Nanobody recognition of a DinB-like protein

The target is a DinB-like domain-containing protein from the Terrabacteria group, possibly one domain of a longer chain. Its binding site combines polar helical residues with loops rich in aromatic rings and prolines.

Target sequence: MQVNWHAEVSAQLTWYWDHVFRPSLEGLTDEEYLWEPVGNCWTVRPAGNGAFRCDWSWPTPTPPPFTTIAWRLCHLGANVMGIRANQHFGDGALTIEGIRWPGRAKDAVDFVEQAYRDWTSGVAALDEAGLARRSGYYEGPFSDQPLATLVLHVNREVVHHAAGIAQLRELYRDRRTIIPPPRPH

Starting nanobody: QVQLQESGGGLVQAGGSLRLSCAASGSLPGDYWMGWYRQAPGKQRELVAAISNEGIIVYANSVKGRFTISRDNAANTVYLQMNSLKPEDTAVYYCNVFLFIGRDFVLNYWGQGTQVTVSS

Predicted starting complex, target first:
Amino acid sequence: MQVNWHAEVSAQLTWYWDHVFRPSLEGLTDEEYLWEPVGNCWTVRPAGNGAFRCDWSWPTPTPPPFTTIAWRLCHLGANVMGIRANQHFGDGALTIEGIRWPGRAKDAVDFVEQAYRDWTSGVAALDEAGLARRSGYYEGPFSDQPLATLVLHVNREVVHHAAGIAQLRELYRDRRTIIPPPRPH
Amino acid sequence: QVQLQESGGGLVQAGGSLRLSCAASGSLPGDYWMGWYRQAPGKQRELVAAISNEGIIVYANSVKGRFTISRDNAANTVYLQMNSLKPEDTAVYYCNVFLFIGRDFVLNYWGQGTQVTVSS
Repeated sequence: MQVNWHAEVSAQLTWYWDHVFRPSLEGLTDEEYLWEPVGNCWTVRPAGNGAFRCDWSWPTPTPPPFTTIAWRLCHLGANVMGIRANQHFGDGALTIEGIRWPGRAKDAVDFVEQAYRDWTSGVAALDEAGLARRSGYYEGPFSDQPLATLVLHVNREVVHHAAGIAQLRELYRDRRTIIPPPRPH
Repeated sequence: QVQLQESGGGLVQAGGSLRLSCAASGSLPGDYWMGWYRQAPGKQRELVAAISNEGIIVYANSVKGRFTISRDNAANTVYLQMNSLKPEDTAVYYCNVFLFIGRDFVLNYWGQGTQVTVSS
């Protein structure tokens, strides 16, 4: 049996999206989307004039901030897939400064779905030779890695953040019964 | 906000050497890569060498053994020592700071570029 590696690498993401991640976003409310279970989270915040910003700083604080569902969806839609799809398959004009950050759950779902379609349609248009090419200077120090390595990285990042979102949704569901730590003597 | 100032470019004969430097203004604490990229006429920009704040180094295959990247953290400066230069090394050389969360791009800062011309 000959393996079609383009199809296998692509299906890892698309099967997970269709059967696991996208369904897991049903019923997401704005309160849950923005829920901060601890202090000093990274999330999405109002930035004036009806606009929003997504938290980040360089360097990353120590310890790293807790990230909300909002932050994770925005990171997937912008950094992991959206800007990357524009760089590799589009005109390269989309920058972090040009992102319209979603302040509401419905807008965030639309945002990440559009990034997903842009990314996966670009990958679907490649052949085996396209996957073997170097990823290029948009990937910085990783420029000389095969584009297939980047595709596998994006698959891992989606699975990683989607699992975090699912866990946050379970915690949100049961938030009123979270067991507090023992009191010290 | 980071601004980058390159220096050290110029004209050199094949077999010669040049040393490029890039000084970063502003604070550079935390995780980043600094590096050098080049763009020859009619070609795409390509990685030459990069060094992380922790000292991990990558080189393009075309320059391994001839170029050395180093960093002076106290001066927020990276250097590219370019030995055994070939006409194929002729390009504009750009300094870059690559900022990331995990392994995903957040921001790049680019220098203005410095011309390196290698004559035969």

Numbering runs sequentially along each chain. All interfaces are computer models, and the effects on binding are predicted from them, not measured.

Initially, the binder's CDR1 loop lies against target Trp58 and Pro59. CDR3 reaches target Trp56 and the helical residues His75, Asn79, Arg84, His153 and Glu157. Binder Trp33, Val58, Phe98 and several framework residues cover the target loop from Tyr137 to Ser143. Each variant is made from, and compared with, the best design so far, called the incumbent.

1. The CDR1 substitutions L28Y and P29F leave predicted binding about the same and are not kept. Binder Tyr28 rests on target Trp58 and Phe29 on target Pro59, as their predecessors do. The aromatic rings find no new partners, and some rearrangement of CDR3 contacts brings no net advantage.

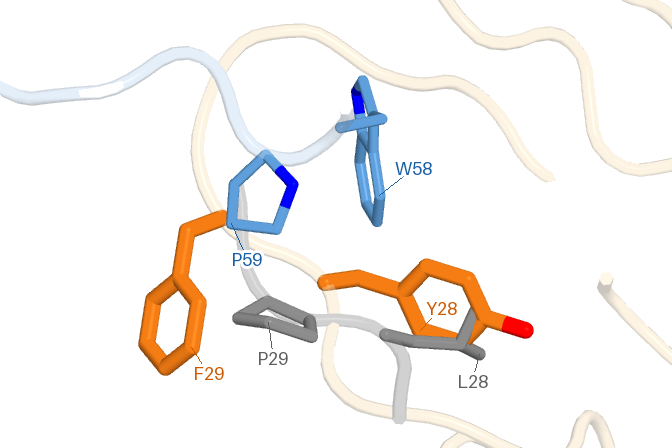
L28Y and P29F beside target Trp58 and Pro59, with old side chains gray, new ones orange and target residues blue. The close-ups each come from a single predicted structure, whose polar contacts are dashed; a bond that most other predictions lack is treated as absent in the text.

2. D31M with D104T is expected to reduce affinity, so the starting design remains the incumbent. Binder position 31 loses its backbone hydrogen bond to target Trp58. In CDR3, threonine hydrogen-bonds to target His75 but gives up the aspartate's salt bridge to target Arg84 and hydrogen bond to His153. The losses at either position could be responsible.

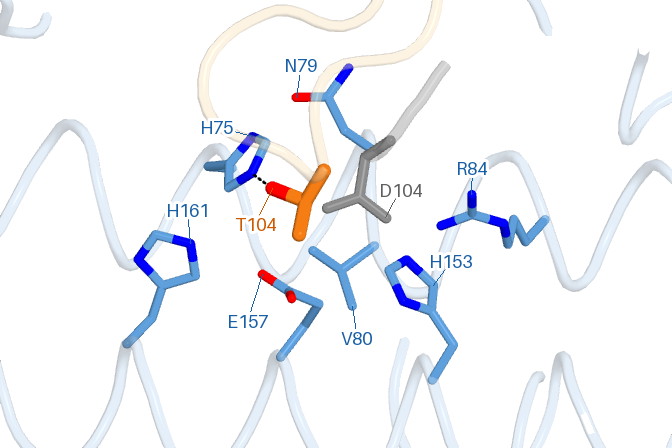
D104T among target His75, Arg84, His153 and Glu157.

3. Pairing I101L with L107P in CDR3 makes little difference to the prediction, and the incumbent stays. Binder Leu101 keeps target Trp71 but trades Trp56 and His75 for Trp42. Binder Pro107 retains target Trp56 and adds Ile96. One arrangement of nonpolar contacts apparently serves as well as the other.

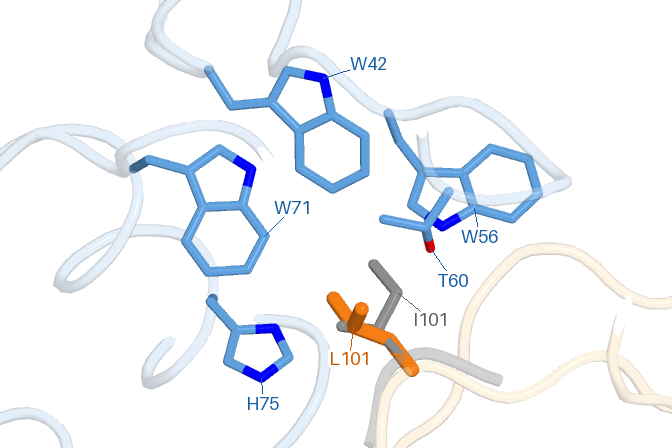
I101L with target Trp42, Trp56, Trp71 and His75.

4. The variant carrying Y59D and D104L comes out level in the prediction and is set aside. Binder position 59, in CDR2, loses only a marginal contact with target Asp144. Leucine at 104 forfeits the aspartate's polar bonds but removes a negative charge near target Glu157. The pose shifts, and new backbone hydrogen bonds, from binder Leu104 to target His75 and binder Phe100 to target Trp58, may also compensate.

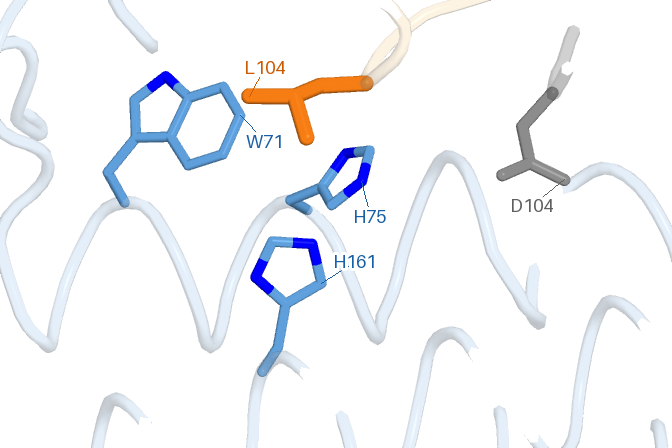
D104L near target Trp71, His75 and His161, with the old binder superimposed on the new pose.

5. W33V together with V58L is strongly disfavored by the calculation and is dropped. In the incumbent, binder Trp33 and Val58 both lie against target Pro141. The variant cannot be placed reliably, so its contacts are unknown. A broad indole suits a proline ring, and valine plausibly cannot replace it, although the longer side chain at 58 may share the blame.

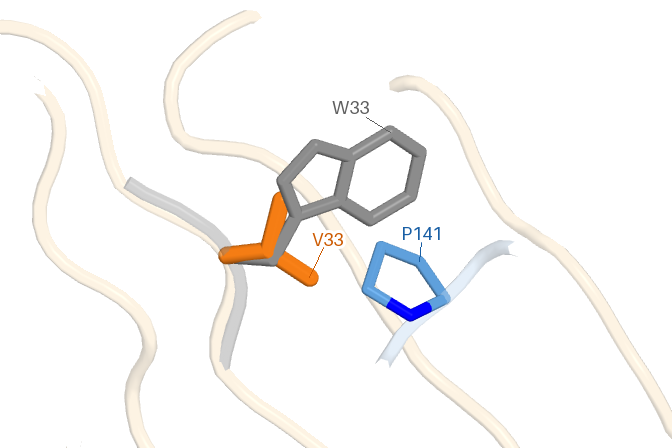
W33V beside target Pro141, with the variant superimposed on the earlier pose.

6. Alone, P29Y has no appreciable effect on predicted affinity, and proline stays. Tyrosine meets target Pro59 just as proline and phenylalanine do, suggesting that this contact gains little from a larger ring.

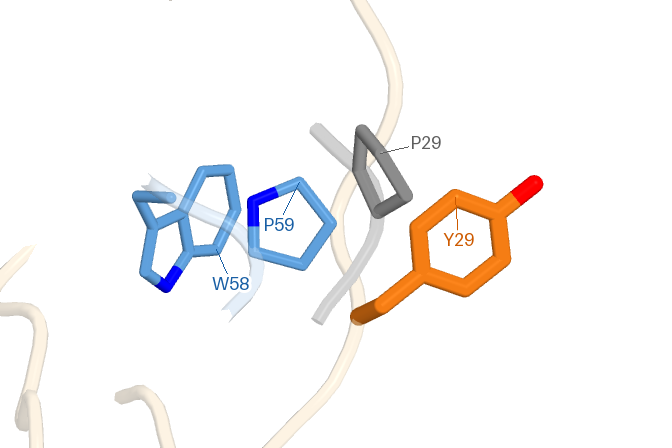
P29Y beside target Trp58 and Pro59.

7. With D104N and N108H, the nanobody is predicted to bind better, and this variant becomes the incumbent. Binder His108 hydrogen-bonds to the backbone of target Tyr138, where asparagine has no stable partner. Binder Asn104 keeps the bond to target His153 while shedding both the Arg84 salt bridge and the repulsion from Glu157. The added bond is a plausible source of the gain, but neither substitution is tested alone.

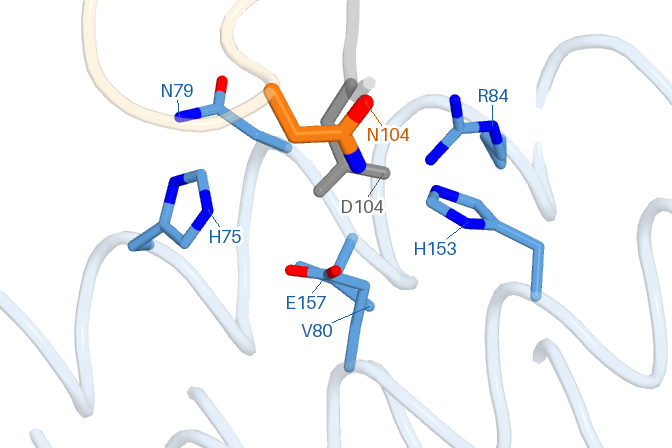
D104N among target Asn79, Arg84, His153 and Glu157.

8. G30A and N104W are together expected to hurt binding severely, and both are discarded. No dependable model of the complex emerges. In the incumbent, binder Gly30 only grazes target Trp58 and Pro59, while Asn104 bonds to target His153. Tryptophan may be too bulky for that position among the helices, though alanine could also disturb CDR1.

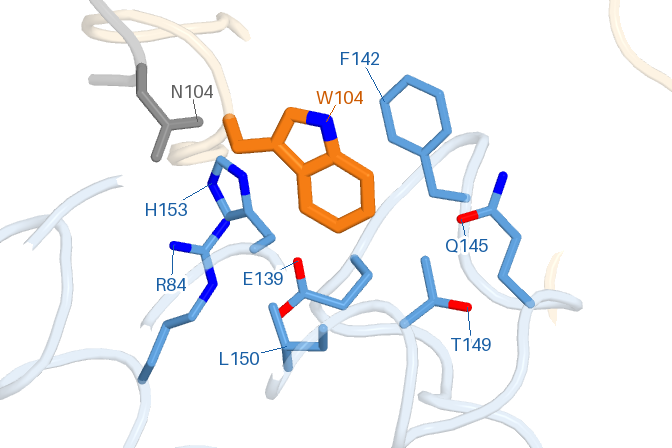
N104W with target Arg84, Glu139, Phe142 and His153.

9. The combination of R103Y and F105K comes out behind in the prediction and is not retained. Either residue at binder position 103 merely brushes target Glu157. Binder Phe105, however, nestles against target Trp56, Asn79 and Ile96, whereas lysine makes only glancing contact with Arg84 and Glu139. Lost aromatic packing is the likelier cause, and binder Ile101 also parts from target Trp58.

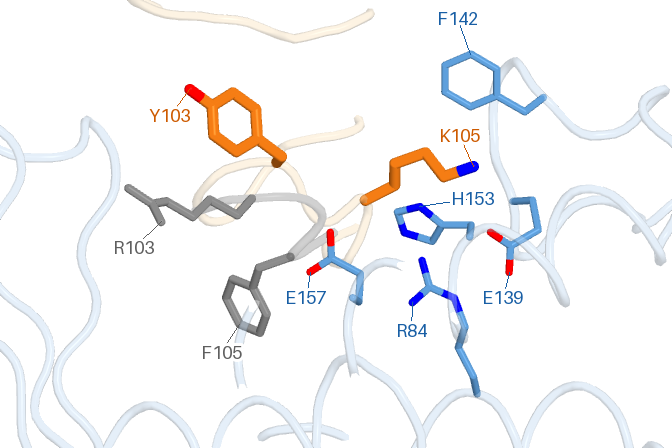
R103Y and F105K near target Arg84, Glu139 and Glu157, with the old binder superimposed on the new pose.

10. G102A is neutral in the calculation, so glycine remains. Binder Gly102 skims target Thr60, while alanine reaches target Trp71. The methyl group fits, but its contact seems too modest to matter.

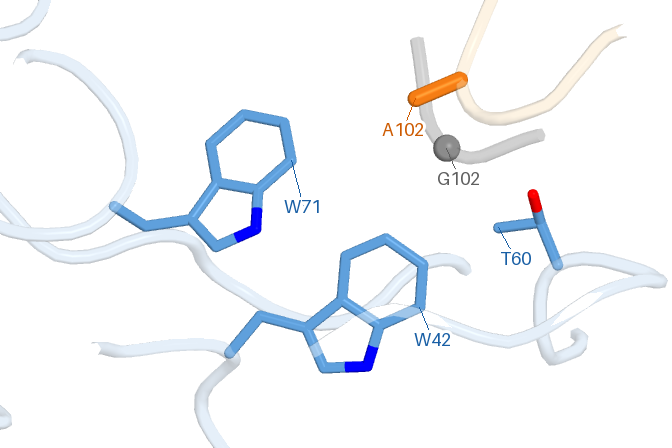
G102A near target Trp42, Thr60 and Trp71.

11. Predicted affinity is essentially unchanged by P29S with I101P, and the incumbent stands. Binder Ser29 loosens contact with target Trp58 and Pro59, and Pro101 abandons the isoleucine's packing against target Trp56 and Trp58. The backbone bond from binder Asp31 to target Trp58 also disappears. The contacts do not explain why these losses are tolerated.

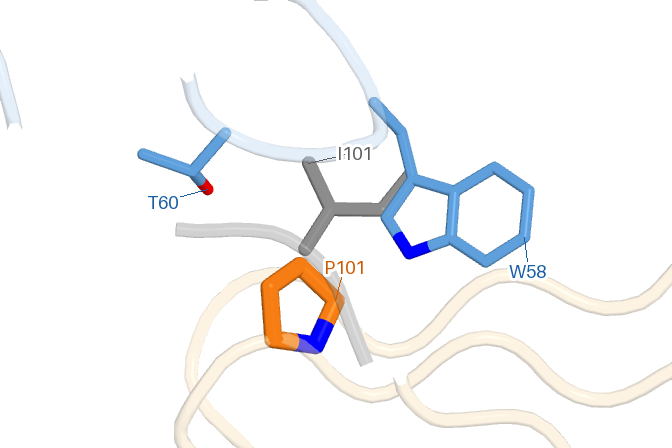
I101P near target Trp58 and Thr60, with the old binder superimposed on the new pose.

12. The single substitution Y32F is predicted to make binding worse, and tyrosine is retained. Both rings lie against target Trp58, and the only contact lost is between binder Leu107 and target Ile96. The hydroxyl may help organize the binder's loops, but no direct bond to the target accounts for its value.

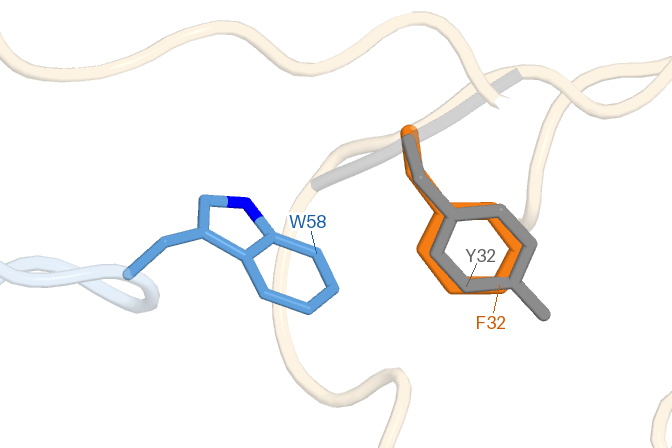
Y32F beside target Trp58.

13. R103P is expected to enhance affinity and passes into the incumbent. Neither side chain engages the target much: arginine lies at the fringe of target Glu157, and proline at that of His153. Nearby, binder Ile101 gains a backbone hydrogen bond to target Thr60. Because proline restricts the backbone, the benefit may come from holding CDR3 in a suitable shape.

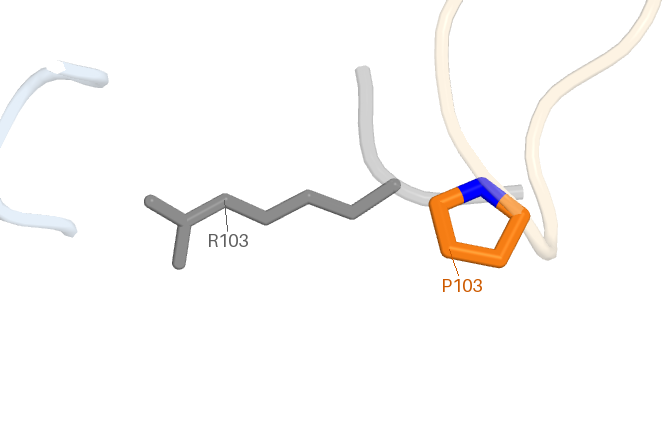
R103P, with the old binder superimposed on the new pose and no target residue near enough to draw.

14. F98Y combined with N104D is favored by the calculation, and both are carried forward. Binder Tyr98 stays on target Gly140 and Pro141, though no longer on Glu139. In the preceding incumbent, binder Asn104 hydrogen-bonds to target Glu157. Aspartate instead bonds to target His153, restores the Arg84 salt bridge and touches Asn79. These interactions may outweigh the repulsion from Glu157, but their contribution cannot be separated from the tyrosine's.

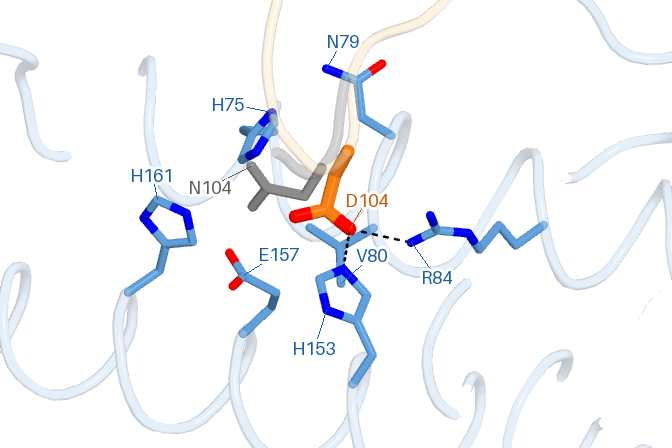
N104D among target Asn79, Val80, Arg84, His153 and Glu157.

15. The variant with L28F and F100I comes out ahead in the prediction and takes over as incumbent. Binder Phe28 offers an aromatic face to target Trp58, and Ile100 preserves the backbone hydrogen bond to that same residue. Elsewhere, binder Tyr98 gains a hydrogen bond to the backbone of target Glu139, and the backbone of binder Pro103 gains one to target His75. Since the earlier variant with tyrosine at 28 is neutral, improved seating of CDR3 may matter more than the ring itself.

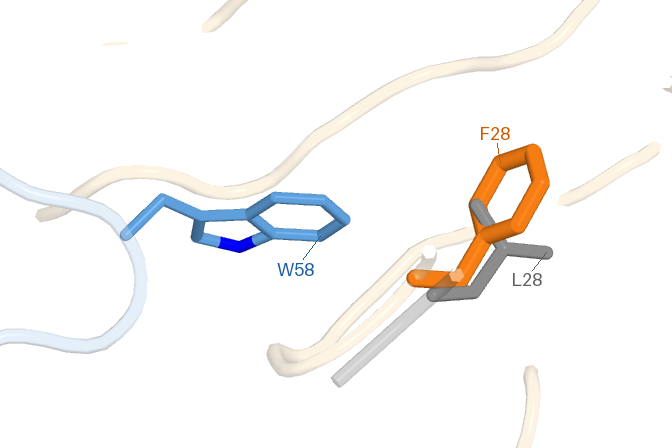
L28F beside target Trp58.

16. G30A with H108V is expected to reduce affinity, leaving the incumbent in place. Binder Ala30 makes fuller contact with target Trp58 and Pro59, but Val108 loses the histidine's hydrogen bond and packing with target Tyr138. Binder Asp104 also withdraws from target Asn79. Removal of the histidine is a reasonable explanation, although both variants containing Ala30 fall behind, so glycine may matter too.

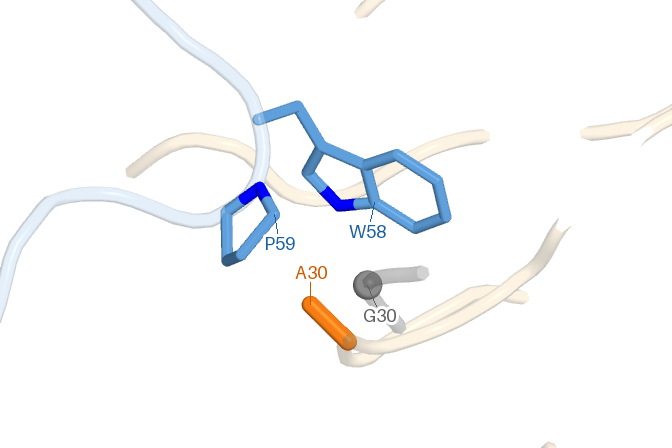
G30A beside target Trp58 and Pro59.

The best design overall is variant 15, which has a confidently modelled interface and is predicted to bind far better than the start. It carries L28F, F98Y, F100I, R103P and N108H, with the original Asp104 restored.

Final nanobody: QVQLQESGGGLVQAGGSLRLSCAASGSFPGDYWMGWYRQAPGKQRELVAAISNEGIIVYANSVKGRFTISRDNAANTVYLQMNSLKPEDTAVYYCNVYLIIGPDFVLHYWGQGTQVTVSS

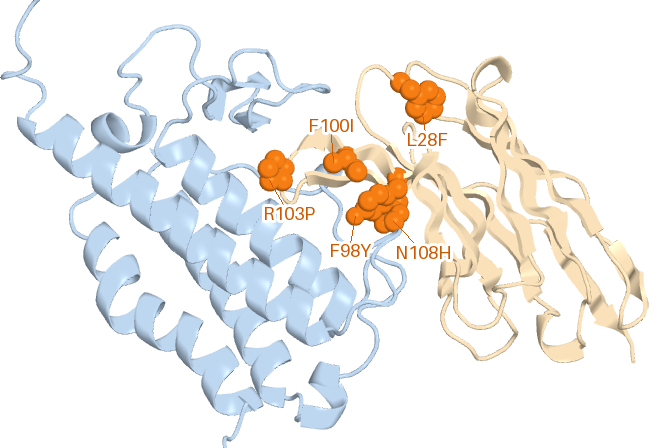
The final complex, with the target pale blue, the binder pale orange and side chains that differ from the start as orange spheres.

The predictions favor a binder that covers the target's loops with rings and nonpolar side chains. Around target Trp56 and Trp58, these are binder Phe28, Tyr32, Leu99 and Phe105, supported by backbone hydrogen bonds from positions 31 and 100. Target Pro141 is met by binder Trp33, Val58 and Tyr98, while binder Tyr98 and His108 supply polar groups for the adjoining target backbone. At the helices, the calculation favors a compact polar residue at binder position 104, with aspartate pairing with target Arg84 and His153 in the best design, preceded by proline at 103.

Binder positions 29, 101, 102 and 107 appear tolerant of the substitutions tried. The predictions argue against removing the hydroxyl of binder Tyr32. On the less certain evidence of paired substitutions, they also discourage shrinking Trp33 while enlarging Val58, and placing alanine at 30, methionine at 31, threonine or tryptophan at 104, lysine at 105 or valine at 108.